Q: What surface of the target does the binder cover?

A: The target is a META domain-containing protein from Cypionkella sp., and the binder is a nanobody. Its long CDR3 loop pairs backbone to backbone with an extended stretch of the target, while nearby side chains rest on a helix. All structures and binding effects here come from a model's in silico assessment, not from measurement.

Q: Here are the sequences, each numbered sequentially rather than by an antibody scheme.

Target: MKKLVLIAALLAGCVETATAGDPSSAFNTGDWLLATVDGKPVDWQATLNLGDKGKFSGQAPCNRYFGALDHSGDELTLGPIGATRMMCLQVKGEAEYFALLQGIDHISASEGELELSGAGHTLMFQQPIP

Starting binder: QVQLVESGGGVVQPGRSLRLSCAASGSKFSVLLEGWYRQAPGKQRELVASISVSGGSTNYADSVKGRFTISRDNSKNTMYLQMNSLKPEDTAVYYCYAIIAFDVSEDLMIVTRYWGQGTQVTVSS

Computed backbone of the complex, before any changes:
């Protein structure tokens, strides 16, 4: 009779060893809230989540959005944006936000702050500090 | 597929005017936002003006406010940039751009940016 316990114990040991060396990054935690564009507060709202490797997601002023990204060092590019097709009355800022995201080519993170920049624009995101 | 075709560039004397246009053509797309960037030799590309289709809002670089006016004819999917009181500093290649949405299903769309090929504007005496 074959016992599955021996195989499971060996696999668990290998998985634990492999995950122990993963790097940590401040920009991979939770939702980031957009605070400024080009140093000025915006009167609309957006969030960005980078917690899933190779992917971005968030809430634009009206629609949820998502897509694939490439990240290497301080370089970041976002692919085409998938979005929901909700109809919102008097949407402000959503098309402008998508335009800014499509121009991003750099990322910099520090505690509680995430900066995306490109095409002559800078987006500053923040997280609440517990 | 979407194509953006610019026209209206050229060579003019300082103080004169030009009108640029950018027509979007293709099948089964929506324009969310359009605008103009420009790039002078040896300089970074900079935003000139943009216009949101759904919100109707406009945005201008400080260097062109009061001289340039962006507008859109939604029935033709064409935007215009009226450039008045042109200065030698306005000399650049002008690129139109658009944020385009394609419906993928009843619930989802894909949004991406398209660029035109550029049109040269030269302001010299």

The first trial is R113->K in CDR3, where the binder's arginine hydrogen-bonds with target Q102. What happens?

A: Predicted binding is essentially unchanged, so the starting design remains the current lead. Lysine bonds to the backbone of target Q102 and lies against that residue, suggesting that one long, positive side chain can stand in for another.

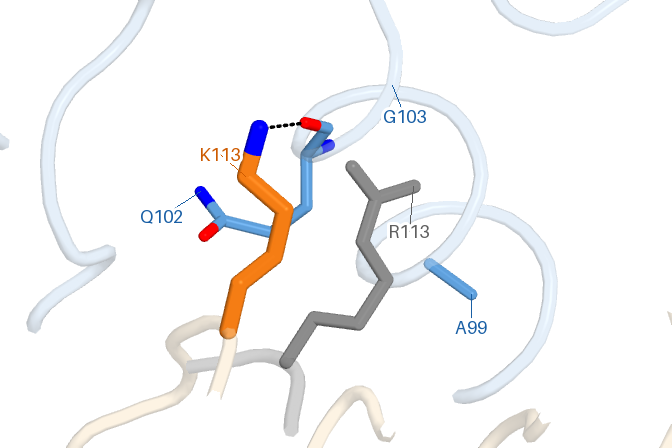
R113->K near target A99, Q102 and G103, with the old side chain gray, the new one orange and target residues blue. These views use one predicted model apiece and draw its polar contacts as dashes; the text counts only contacts that most of the models share.

Q: What about S57->K, D107->N and L108->V together? Binder S57, in CDR2, has no steady partner; in CDR3, D107 pairs with the backbone of target R85, and L108 rests on target F66.

A: This underperforms in silico. K57 only grazes target E96, and V108 target A83 and R85. N107 keeps the pairing, but binder S105 and E106 lose their backbone hydrogen bonds to R85. Removing a negative charge near that arginine may contribute, though no mutation is isolated.

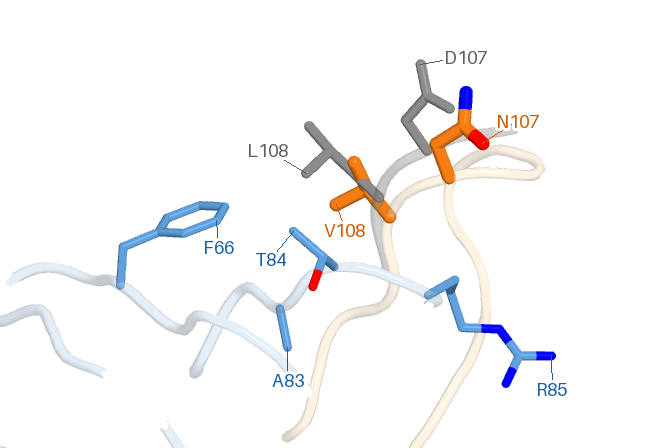
L108->V and D107->N near target F66, A83, T84 and R85.

Q: And S105->Q, D107->W and L108->A? Binder S105 and D107 both bond to target R85 through their backbones, while L108 meets target F66.

A: The combination is predicted to weaken binding greatly. Q105 has no steady contact, W107 retains the backbone pairing, and A108 skims target A83 through R85. A bulky ring replacing the aspartate may suit this loop poorly, but the three effects cannot be separated.

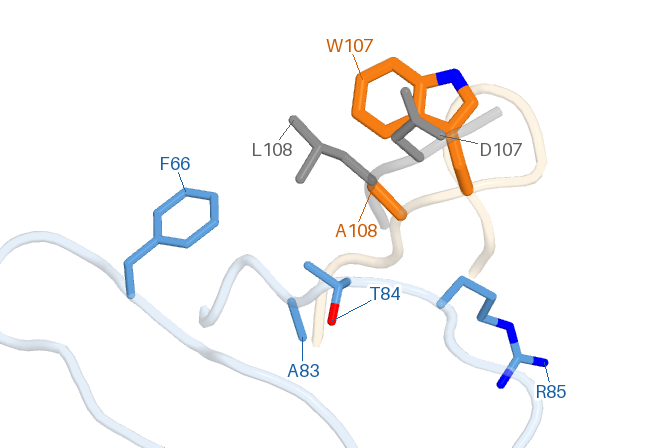
L108->A and D107->W beside target F66, A83, T84 and R85.

Q: Next come S57->N, I99->S and M109->W. Binder S57 is unengaged; in CDR3, I99 contacts target A99, and M109 pairs with target A83 and leans on R85.

A: These are predicted to destabilize the complex. W109 keeps both contacts, but S99 merely brushes target Q102, and N57 target K92 and E96. Binder D103 stops packing against target R85, and binder K65 approaches the like-charged target K40. Lost hydrophobic contact with the helix is one possible cause among several.

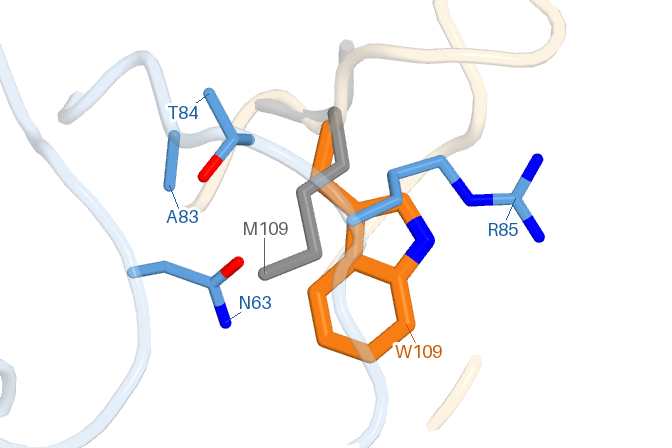
M109->W near target N63, A83, T84 and R85.

Q: How do S52->I, L108->F and V111->I fare? Binder S52, in CDR2, has no steady contact, L108 touches target F66, and V111, in CDR3, pairs with target I81 and sits against F98.

A: The variant outperforms the start in silico and becomes the current lead, carrying all three mutations forward. I52 packs against target E96, and F108 against T84. I111 keeps the valine's contacts and adds packing with target I81. The added nonpolar contact plausibly outweighs the backbone hydrogen bonds lost by binder S105 and R113, though no single mutation can be credited.

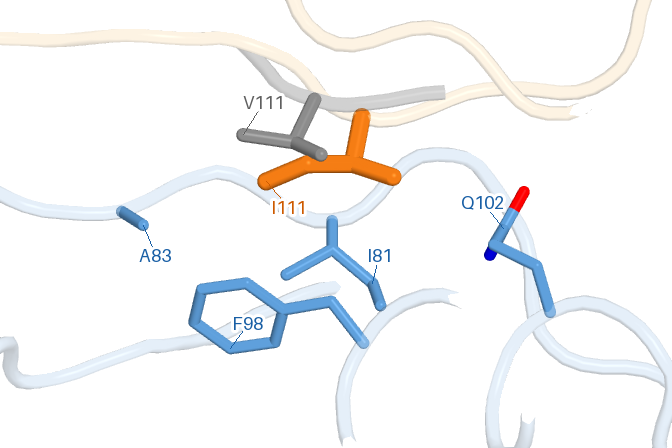
V111->I among target I81, A83, F98 and Q102.

Q: On that design, what does F108->N do, given that the ring lies on target T84?

A: It is about level by the score and is not kept. N108 scarcely reaches target A83, T84 and R85, while binder R113 regains its backbone bond to target Q102. The ring's packing appears dispensable.

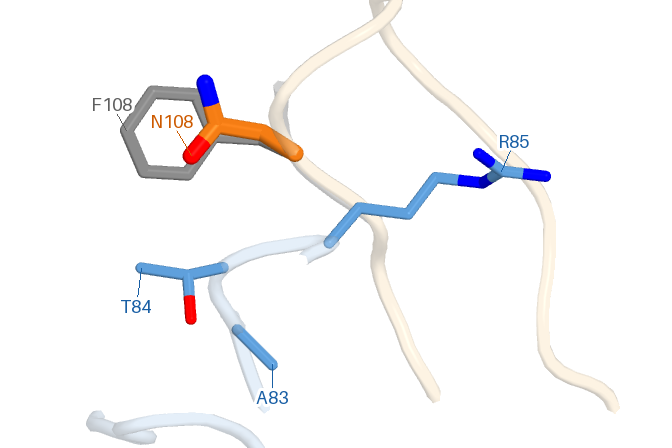
F108->N beside target A83, T84 and R85.

Q: In CDR1, binder L32 rests on target A95 in the helix. What follows from L32->K?

A: It is predicted to weaken binding. Lysine hardly meets A95, and the binder shifts. Binder L33 moves from target A99 to A95 and E96, and binder Y37 bonds to target H121, while binder L47 and I99 lose their packing on target A119 and Q102. A charged group probably suits this nonpolar spot poorly.

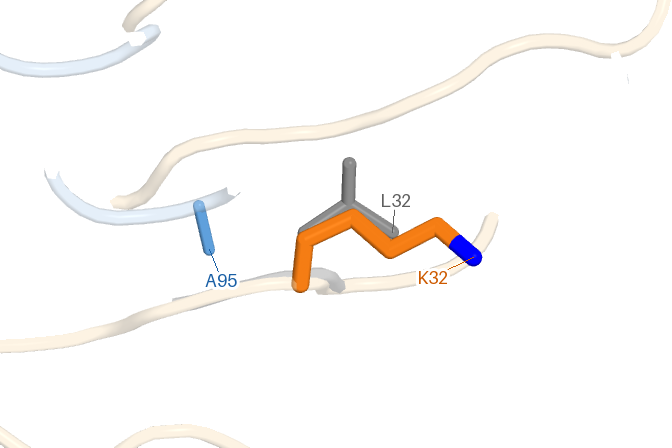
L32->K near target A95, with the old binder laid onto the new pose.

Q: What about E106->M in CDR3, where the glutamate only brushes target R85?

A: Predicted binding holds steady, and the current lead stays. M106 and binder S105 both gain backbone hydrogen bonds to R85, so those bonds seem to add little.

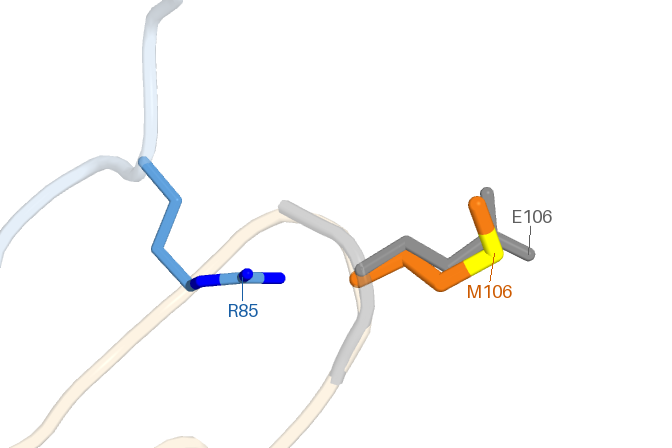
E106->M beside target R85.

Q: Another trial combines E106->W, I111->Y and R113->L. Binder E106 grazes target R85, I111 contacts target I81 and F98, and R113 bonds to the backbones of target L78 and Q102.

A: It is far inferior by the score. W106 still only grazes R85, and Y111 keeps its contacts while adding target A83. L113 has a backbone bond to Q102, but its side chain cannot donate hydrogen bonds. Binder D103 and M109 lose packing on target R85 and A83. Crowding by the tyrosine, loss of the arginine's bonds, or both could be responsible.

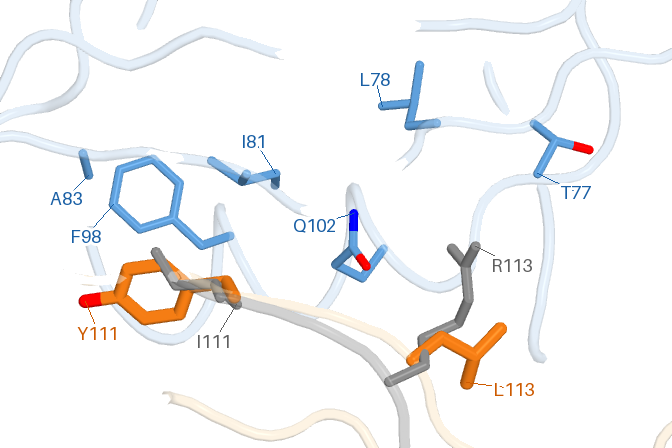
I111->Y and R113->L near target L78, I81, A83, F98 and Q102.

Q: Binder Y97, at the base of CDR3, lightly touches target Q102 and G103. Does Y97->F matter?

A: It performs about the same in silico and is not adopted. F97 settles against target A119, and binder L32, S50 and I52 gain contacts with target A99, A119 and H121, respectively. The hydroxyl seems unnecessary, and the contacts do not explain the lack of a gain.

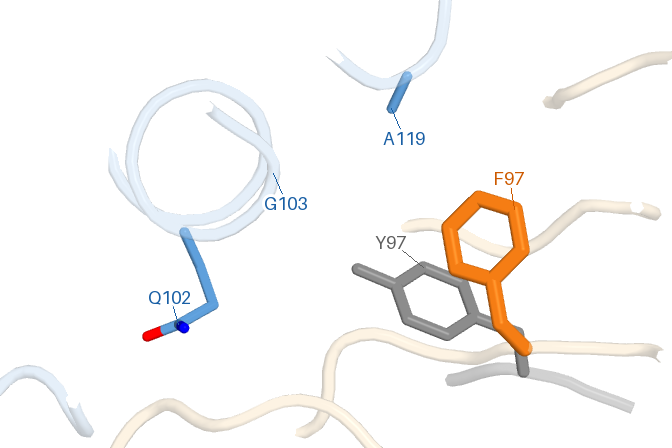
Y97->F near target Q102, G103 and A119.

Q: And L32->V, at the leucine that lies against target A95?

A: That is predicted to destabilize the complex. Valine still packs against A95, and binder R113 even gains hydrogen bonds to target Q102, so the contacts offer no clear cause. Taken with the lysine result, it suggests that both leucine's reach and its nonpolar character matter.

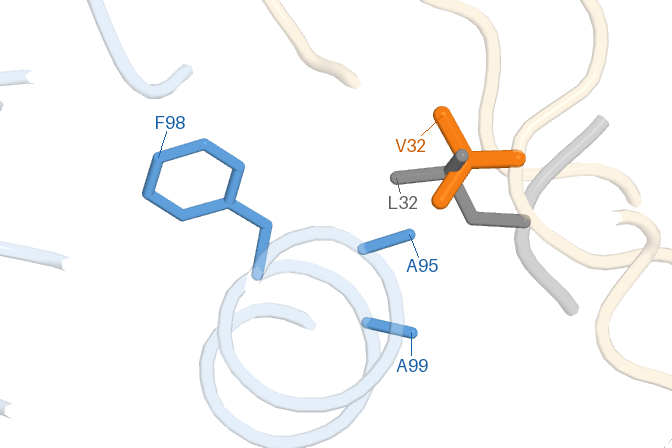
L32->V beside target A95, F98 and A99.

Q: F108->L replaces the ring on target T84 with the original residue. What is the effect?

A: Predicted binding barely moves, and F108 stays. Leucine contacts target F66 and G82, and binder S105 regains its bond to target R85. This points to I52, I111 or both as the source of the earlier gain.

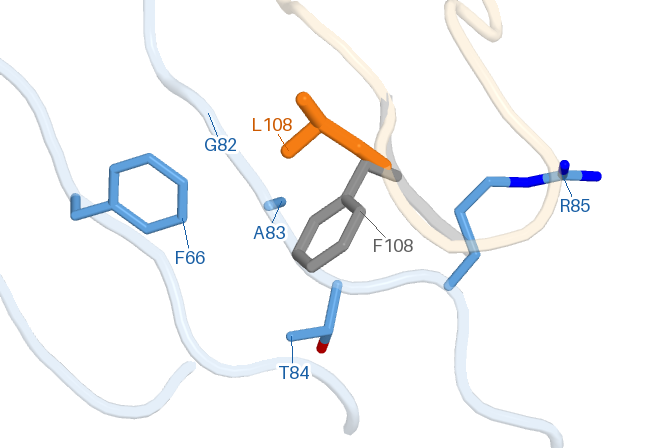
F108->L near target F66, G82 and T84.

Q: In CDR3, binder D103 lies against target R85 and forms a salt bridge with it. How does D103->P do?

A: It roughly ties with the current lead by the score and is not kept. Proline cannot form the bridge but still packs against R85, and binder S105 gains a backbone bond there. The bridge may be worth little, or its loss may be offset.

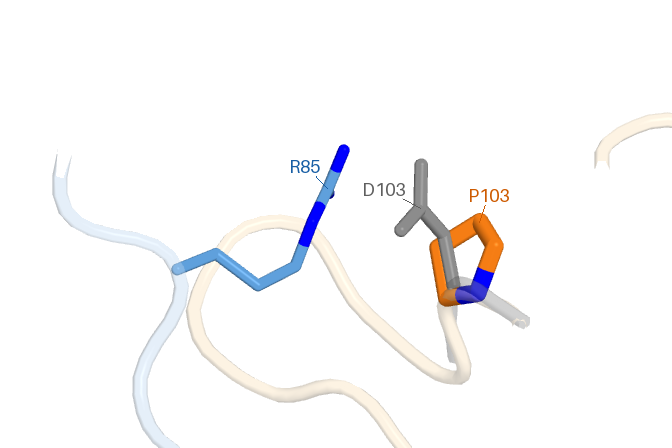
D103->P beside target R85.

Q: What about Y97->N, at the tyrosine skimming target Q102 and G103?

A: It underperforms in silico. N97 has no steady contact, and binder R113 loses its bond to target L78, although binder M109 gains packing on target F98. Since phenylalanine is tolerated, an aromatic ring may help support the base of CDR3.

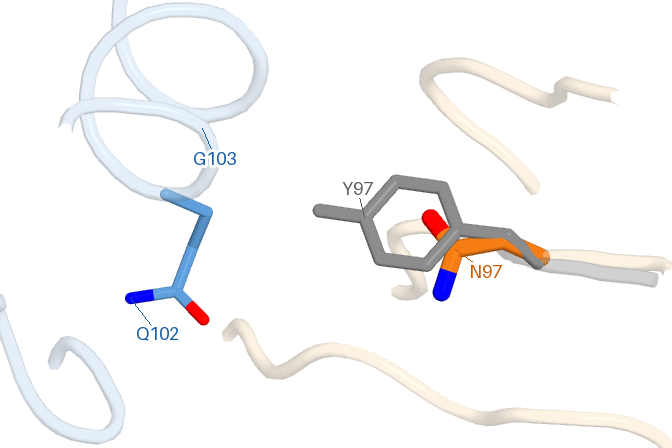
Y97->N near target Q102 and G103.

Q: Binder G55, in CDR2, makes no lasting contact with the target. What does G55->T bring?

A: It is predicted to strengthen binding and joins the current lead. T55 packs against target E96, which binder I52 also touches. The small side chain probably extends coverage of the helix where glycine has none to offer.

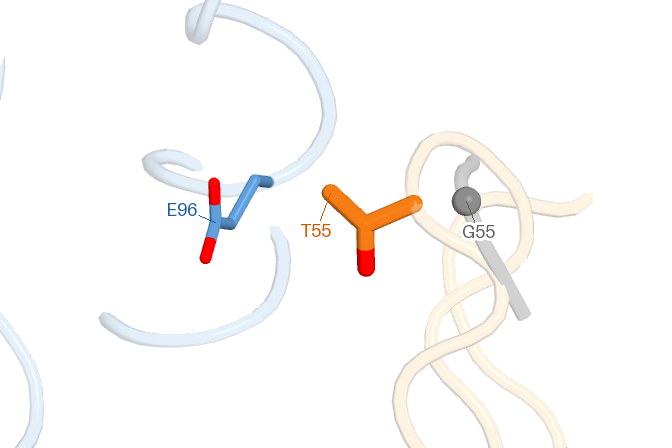
G55->T beside target E96.

Q: With that in place, what of F108->Y, at the ring resting on target T84?

A: The change is neutral in silico, so the current lead stands. Y108 contacts target F66 as well as T84, and binder L32 gains packing on target A95. Once more, the exact packing at this position seems to matter little.

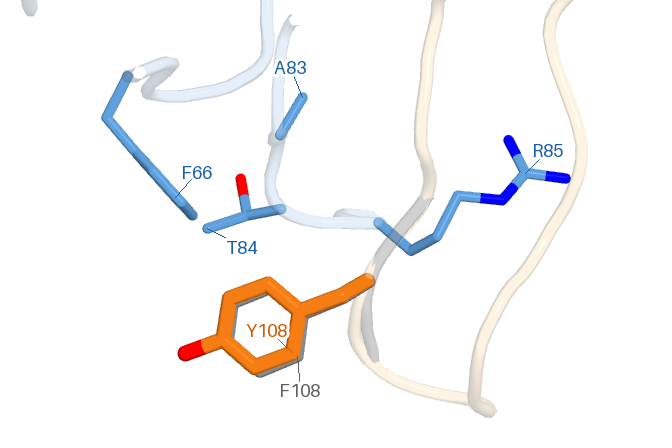
F108->Y near target F66, A83, T84 and R85.

Q: Which design is best overall?

A: The one carrying S52->I, G55->T, L108->F and V111->I. It is far superior to the start by the score, and its interface is predicted with confidence.

Final binder: QVQLVESGGGVVQPGRSLRLSCAASGSKFSVLLEGWYRQAPGKQRELVASIIVSTGSTNYADSVKGRFTISRDNSKNTMYLQMNSLKPEDTAVYYCYAIIAFDVSEDFMIITRYWGQGTQVTVSS

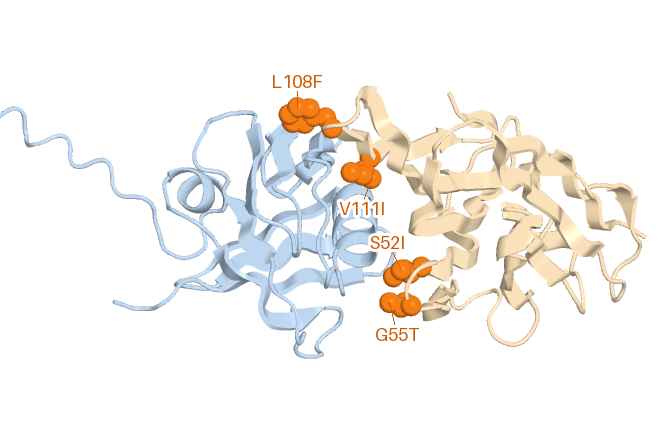
The whole final complex, with the target pale blue, the binder pale orange and side chains that differ from the start as orange spheres.

Q: So what does this target want from a binder?

A: The predictions favor a CDR3 whose positions 107, 109 and 111 pair with the backbone of target R85, A83 and I81, with isoleucine at 111 fitting against target I81 and F98. They also favor covering the helix, with binder L32 near target A95, I99 on target A99, and I52 and T55 on target E96. Only T55 shows a gain as a single mutation. Binder position 97 does best with an aromatic ring, and 113 accepts arginine or lysine beside target Q102.

Binder positions 103, 106 and 108 tolerate the single mutations tried. The predictions disfavor lysine or valine at 32 and asparagine at 97. Replacing binder D107, putting serine at 99 or leucine at 113, and placing large rings at 109 or 111 also call for caution, though these appear only in combinations.